# Nanobody variants against a Clostridium beijerinckii sigma-70 region 4 protein

The target is an RNA polymerase sigma-70 region 4 domain-containing protein from Clostridium beijerinckii.

Target sequence: MDYKDIFEQTKKDLKEFKTIIARLKTSKLTLEKDIFLSDEERNLLERKIKSDEIKLEKIKAALEFLDDTNLKIITSIFFERVTNKDMAAQLNVSKEFINRHKRESTERIADIMYGHLVGSNLNSSYLQD

Starting nanobody, numbered sequentially along the chain: EVQLVESGGGLVQPGGSLRLSCAASGFTFSSYYMSWVRQAPGKGLEWIGRITNFEILKYNPSLQSLVTISRDNSKNTLYLQMNSLRAEDTATYYCARNSKRGPGALDYWGQGTTVTVSS

Predicted starting complex, target first:
Amino acid sequence: MDYKDIFEQTKKDLKEFKTIIARLKTSKLTLEKDIFLSDEERNLLERKIKSDEIKLEKIKAALEFLDDTNLKIITSIFFERVTNKDMAAQLNVSKEFINRHKRESTERIADIMYGHLVGSNLNSSYLQD
Amino acid sequence: EVQLVESGGGLVQPGGSLRLSCAASGFTFSSYYMSWVRQAPGKGLEWIGRITNFEILKYNPSLQSLVTISRDNSKNTLYLQMNSLRAEDTATYYCARNSKRGPGALDYWGQGTTVTVSS
Repeated sequence: MDYKDIFEQTKKDLKEFKTIIARLKTSKLTLEKDIFLSDEERNLLERKIKSDEIKLEKIKAALEFLDDTNLKIITSIFFERVTNKDMAAQLNVSKEFINRHKRESTERIADIMYGHLVGSNLNSSYLQD
Repeated sequence: EVQLVESGGGLVQPGGSLRLSCAASGFTFSSYYMSWVRQAPGKGLEWIGRITNFEILKYNPSLQSLVTISRDNSKNTLYLQMNSLRAEDTATYYCARNSKRGPGALDYWGQGTTVTVSS
């Protein structure tokens, strides 16, 4: 993977955050209530639940490294679908401020979550994109 | 009417653990950041940490190794798990709601629950 790949994967993960939460809820209900699951179907569902839990934990851990301003920008835009214009108005800043902070915060999250998948010299190359 | 009711305080031995709960009502709990604050006898308020509505955590660095904040939005409940307690952790512990006006502004408080750590 290169830095463009991990940046795009990170944007996808952030956009899917609330969907993953909803999928976890329905998956756990199915595991609890569906008496017709075969052993194989149960094992597959348990693996998917575990994978989704790990993904959410990684996203939350990465977000803990953002300051409160950048945390608000990221969660409002990606989780609550606030537009860049409305976010700029809410914080009384320019749209360019929002765009720059969103990009830089997403790059930091990508490095924390996926930087180990990019070559042996991660720190010097991820800022080039 | 916004209400926050803490519970789970009491007497605990040094090195022990305790879990505090805060039952919330009168507002949309799942849309607010929530905080824990404590006050030792004769001392000022000490912020413990906050949890966002998406469960993103921030702690007072001096307390981070002792505490874990969690929430259950389906039960309108905030939690504080405390471990390896010491006499200096004796305090009244408050649940508080973060104002949407700013991250450091706490607009509603519970009555508090008292934790005493004594050998």

Nothing here has been measured: the structures and all effects on binding are a model's predictions.

## 1. I56Y

The first mutant replaces the binder's Ile56, a CDR2 residue that rests against the target's Leu63, Glu64 and Leu71. Predicted affinity decreases sharply, and the starting design remains the incumbent. The model cannot place the mutant reliably, perhaps because tyrosine is too bulky for this patch.

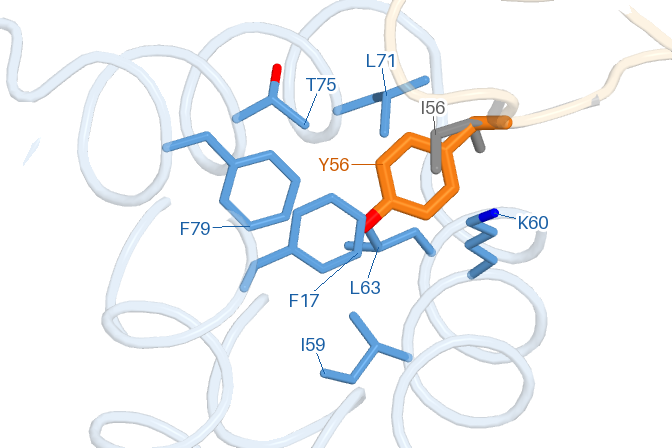
I56Y laid onto the earlier pose near target Leu63, Leu71 and Phe79, with the old side chain gray, the new one orange and target residues blue. These views use one predicted model apiece and draw its polar contacts as dashes; the description keeps to bonds found in a majority of the models.

## 2. T52D, F54Q, P103T

In CDR2, Phe54 lies against the target's Phe17, Lys18, Thr75, Phe79 and Glu80, while Thr52 grazes Leu71. Pro103 in CDR3 just reaches target Asp68. This mutant ranks far lower and has no dependable binding mode. Losing the aromatic ring is a plausible cause, but the replacements cannot be judged separately.

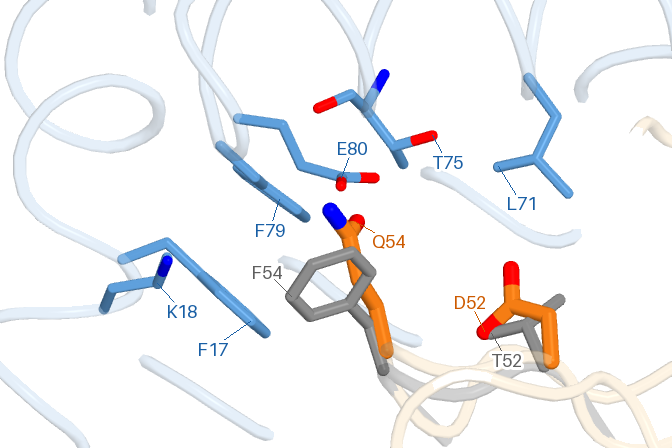
F54Q and T52D laid onto the earlier pose, with target Phe17, Leu71 and Phe79.

## 3. R50L

Arg50 in CDR2 forms a salt bridge with target Asp68. With leucine here, the nanobody is predicted to bind much worse. Its placement becomes uncertain, probably because a short, neutral side chain cannot pair with the carboxylate.

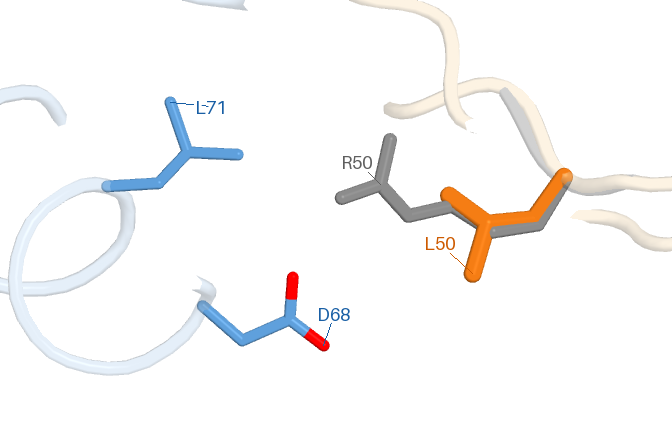
R50L laid onto the earlier pose, beside target Asp68 and Leu71.

## 4. I56L

This replacement swaps Ile56 for its isomer against target Leu63, Glu64 and Leu71. The result is a predicted loss, with no well-defined complex. Leucine has the same size and similar hydrophobicity, so where the side chain branches seems to matter.

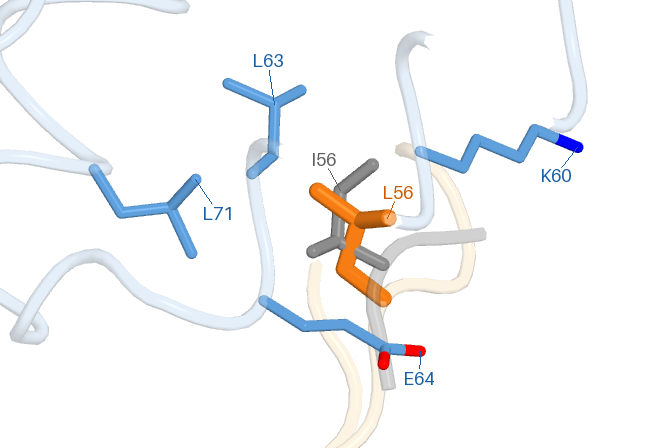
I56L with target Lys60, Leu63, Glu64 and Leu71.

## 5. I56V

Valine keeps the beta branch of Ile56 but offers one carbon fewer to the same target patch. The predicted loss is large, and the model settles on no trustworthy arrangement. Branching alone appears insufficient, and isoleucine's full length may be needed to meet the target's leucines.

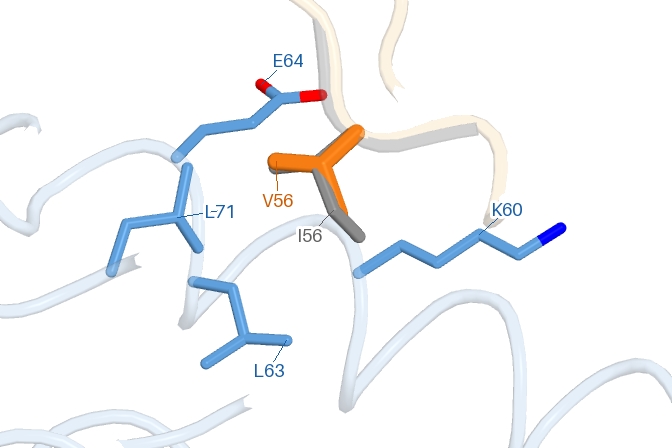
I56V laid onto the earlier pose, near target Leu63, Glu64 and Leu71.

## 6. E55L

Glu55 in CDR2 makes a salt bridge with target Lys60. The leucine mutant ranks far below the incumbent and cannot be positioned with confidence. A likely reason is that it removes a charge pair that helps orient the loop.

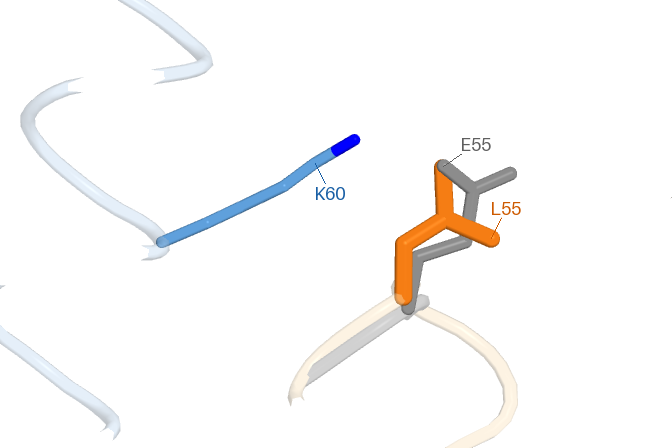
E55L laid onto the earlier pose, beside target Lys60.

## 7. Y33R, T52I, K58I

Tyr33 in CDR1 brushes target Lys72. In CDR2, Thr52 lightly meets target Leu71, and Lys58 forms a salt bridge with target Asp68. Predicted affinity decreases steeply, leaving no reliable contacts to inspect. The missing bridge could contribute, as could a new positive charge near Lys72.

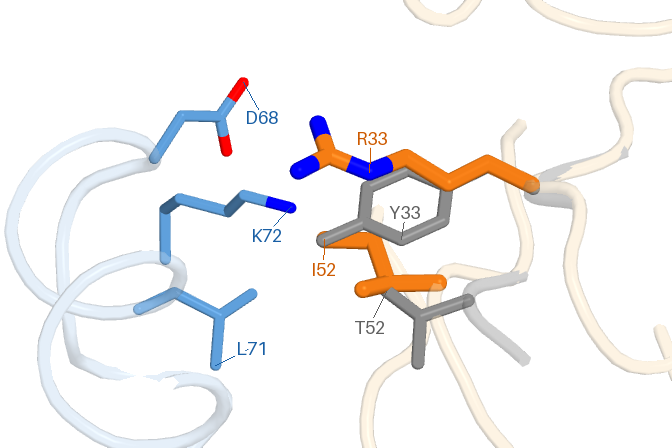
Y33R and T52I laid onto the earlier pose, with target Asp68, Leu71 and Lys72.

## 8. R50L, I56F, P103H

These replacements affect Arg50, which pairs with target Asp68, Pro103, which skims that aspartate, and Ile56, which covers target Leu63, Glu64 and Leu71. The mutant is predicted to bind far worse, and its orientation is unresolved. R50L alone already gives a large predicted loss, so we learn little about the other two.

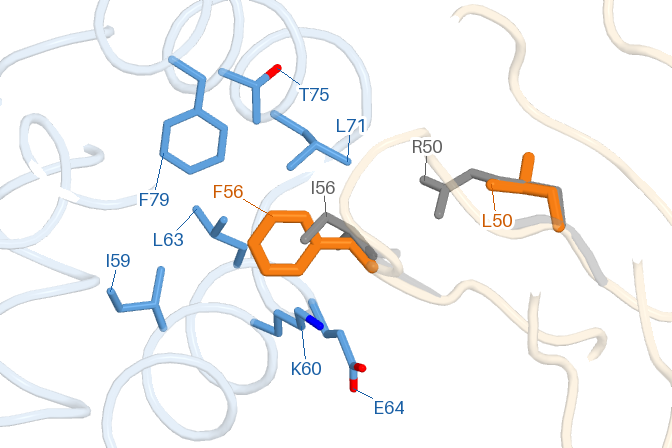
I56F and R50L laid onto the earlier pose, near target Leu63, Glu64 and Leu71.

## 9. Y33W, F54M, I56M

Tyr33 has only a glancing contact with target Lys72, whereas Phe54 and Ile56 occupy the target's patches around Phe79 and Leu63, respectively. Together the replacements bring a large predicted loss and no convincing complex. Flexible methionines may fill these patches poorly, though no single change can be blamed.

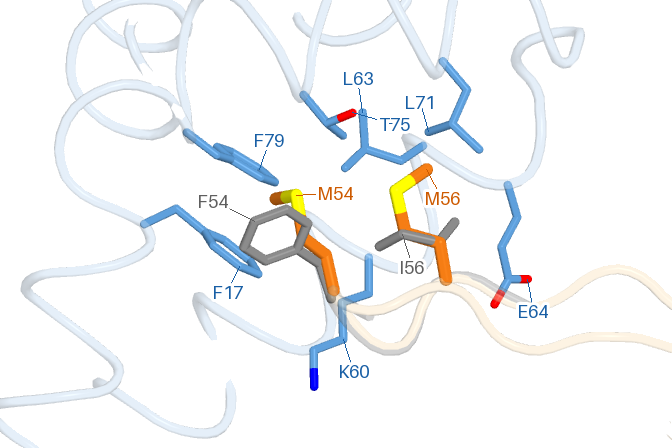
F54M and I56M laid onto the earlier pose, with target Phe17, Leu63, Leu71 and Phe79.

## 10. F54L

Leucine replaces the Phe54 ring that sits among target Phe17, Lys18, Thr75, Phe79 and Glu80. The mutant ranks much lower, and the model is unsure where it binds. Hydrophobicity alone seems inadequate here; a broad, flat ring probably suits the target's phenylalanines better.

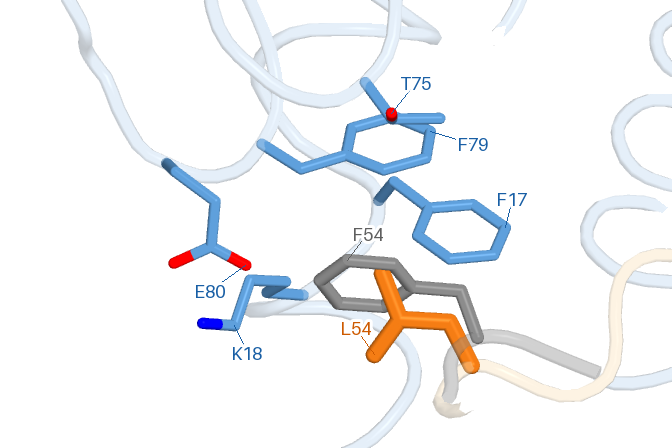
F54L with target Phe17, Lys18, Thr75, Phe79 and Glu80.

## 11. F54Y

This replacement adds a hydroxyl to Phe54, whose target neighbours include Phe17, Phe79 and Glu80. Predicted affinity increases, and the mutant becomes the incumbent. Tyr54 lies against target Phe17, Lys18, Phe79 and Glu80 and hydrogen-bonds to Glu80, although the Thr75 contact drops out. The gain probably comes from keeping the ring while adding a polar partner for the glutamate.

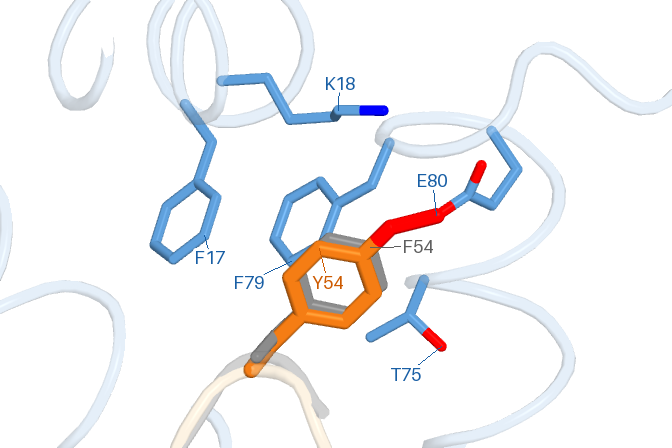
F54Y with target Phe17, Lys18, Thr75, Phe79 and Glu80.

## 12. Y33W

In the new incumbent, Tyr33 of CDR1 makes no consistent contact with the target. Tryptophan gives a predicted gain and is carried forward with Tyr54.

Trp33 rests on target Asp68 and Leu71, suggesting that the larger indole spans a gap that tyrosine leaves open. The binder's Pro103 now also sits against Asp68, and its Arg101 backbone hydrogen-bonds to target Lys72. Tyr54 trades target Phe17 for Thr75. Mutant 9 also contains Y33W, so its methionines now look the likelier cause of that loss.

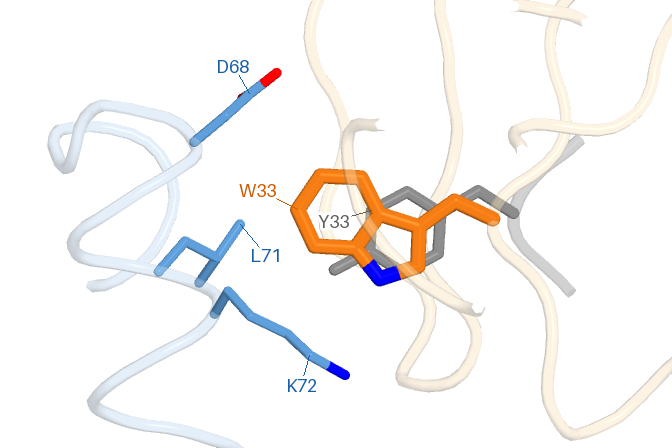
Y33W with target Asp68, Leu71 and Lys72.

## 13. Y54F, K100Q, G104S

Tyr54, which contacts target Lys18, Thr75 and Phe79 and hydrogen-bonds to Glu80, returns to phenylalanine. Lys100 and Gly104 in CDR3 have no lasting target contacts. The mutant ranks higher and takes over as the incumbent.

Phe54 gives up the hydrogen bond but recovers target Phe17. Gln100 hydrogen-bonds to target Lys72 and, through its backbone, to Gln90, while Ser104 hydrogen-bonds to target Asp68. The binder loses the Arg101 backbone bond to Lys72 and a contact between Ile56 and target Lys60. Since tyrosine outranks phenylalanine in mutant 11, the new CDR3 bonds may account for the gain, but neither CDR3 replacement is tested alone.

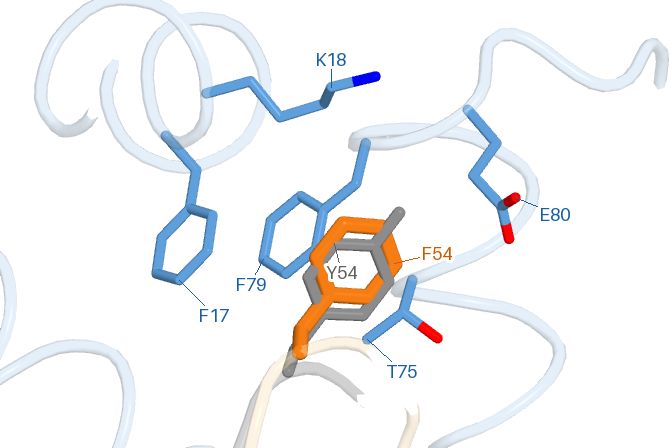
Y54F with target Phe17, Lys18, Thr75, Phe79 and Glu80.

## 14. P103K

Pro103 in CDR3 now nestles against target Asp68 and Lys72. The lysine mutant is predicted to bind worse, so proline stays. Lys103 finds no stable partner, not even the aspartate, and Gln100 loses its hydrogen bond to target Lys72. Proline may both supply a compact contact surface and hold the loop in shape for its neighbours.

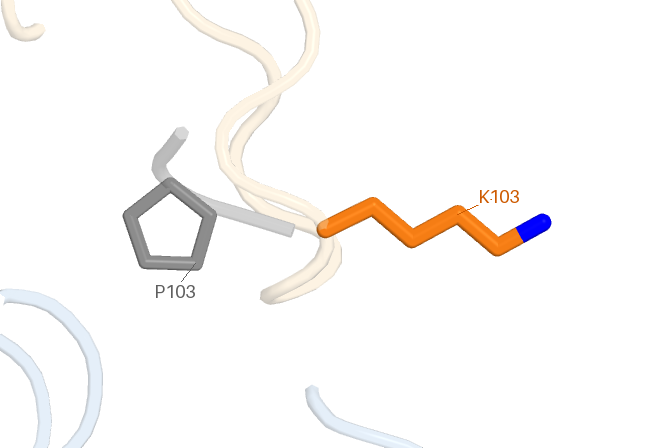
P103K with the old binder laid onto the new pose and no target residue close enough to draw.

## 15. F54K

Lysine takes the place of Phe54 against target Phe17, Lys18, Thr75, Phe79 and Glu80. Predicted affinity decreases greatly, and no credible binding geometry emerges. Any attraction to Glu80 apparently cannot make up for removing the ring and bringing a charge close to the target's phenylalanines and Lys18.

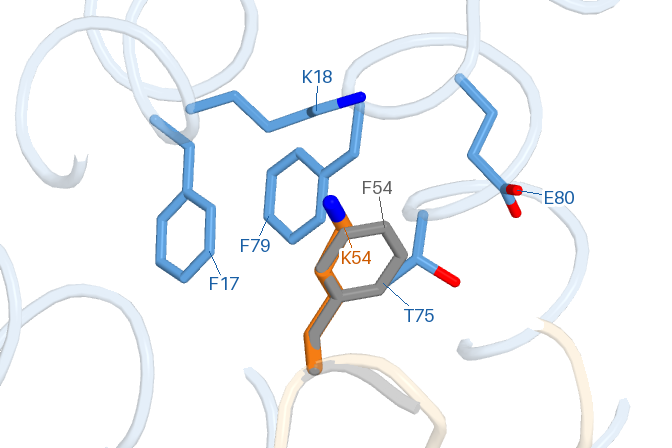
F54K laid onto the earlier pose, near target Phe17, Lys18, Phe79 and Glu80.

## 16. R50K, I56V, S104N

Arg50 and Ser104 both engage target Asp68, by a salt bridge and a hydrogen bond respectively, while Ile56 leans on target Leu63 and Leu71. The combination ranks far lower than the incumbent.

Lys50 keeps the salt bridge, and Val56 contacts target Leu63, Glu64 and Leu71. Asn104, however, only grazes Asp68, and Pro103 comes away from target Lys72. The binder's Lys58 gains a contact with target Glu64 and a hydrogen bond to the Leu66 backbone. These mixed changes do not fully explain so large a drop. Valine is a suspect, given mutant 5, and so is the lost serine bond.

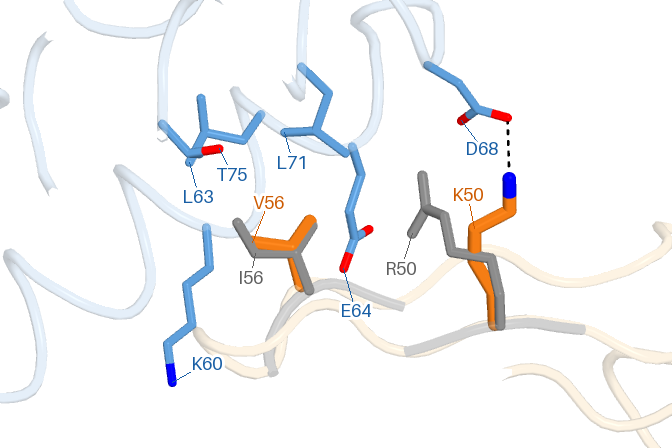
I56V and R50K with target Leu63, Glu64, Asp68 and Leu71.

## 17. F54I

Isoleucine replaces Phe54 in the site lined by target Phe17, Lys18, Thr75, Phe79 and Glu80. A large predicted loss follows, and the incumbent stands. Ile54 reaches only Phe17 and Phe79, and Ser104 loses its hydrogen bond to target Asp68. A smaller, branched side chain probably underfills the site and may shift how the nanobody sits.

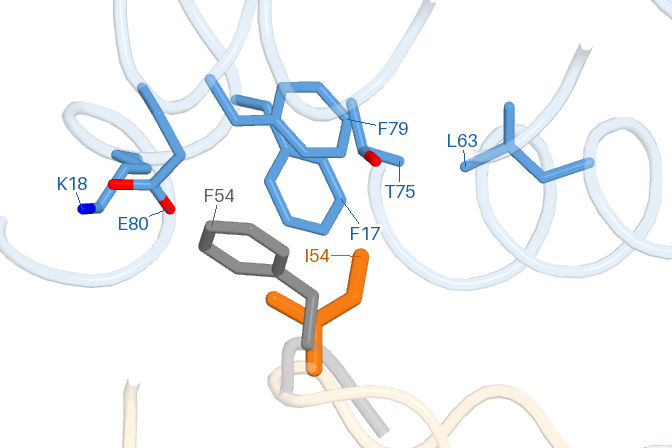
F54I with target Phe17, Lys18, Thr75, Phe79 and Glu80.

## The best design and what the target favors

Mutant 13 is the best overall and is predicted to bind far better than the start. It carries Y33W, K100Q and G104S, with position 54 back at phenylalanine.

Final sequence: EVQLVESGGGLVQPGGSLRLSCAASGFTFSSYWMSWVRQAPGKGLEWIGRITNFEILKYNPSLQSLVTISRDNSKNTLYLQMNSLRAEDTATYYCARNSQRGPSALDYWGQGTTVTVSS

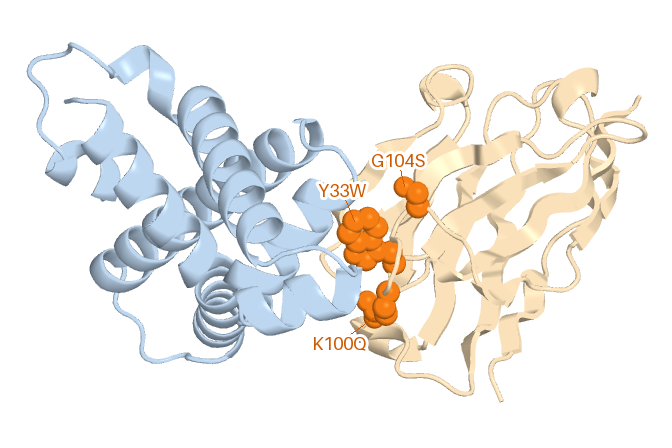
The final complex, with the target pale blue, the binder pale orange and the side chains that differ from the start as orange spheres.

On this helical target surface, the predictions favor closely fitted hydrophobic side chains in CDR2. Binder position 54 calls for phenylalanine or tyrosine against the target's Phe17 and Phe79 region; leucine, isoleucine and lysine each rank far lower. Position 56 favors isoleucine against target Leu63 and Leu71, and even leucine or valine brings a predicted loss.

Around target Asp68 and Lys72, the favored binder combines a salt bridge from Arg50, a large ring at Trp33 and a compact Pro103. It also carries the neutral hydrogen-bonding residues Gln100 and Ser104, whose support comes only from a combined mutant. The predictions argue against lysine at 103 and against leucine in place of Arg50 or Glu55, although the Glu55 salt bridge seen at the start is not among the final contacts.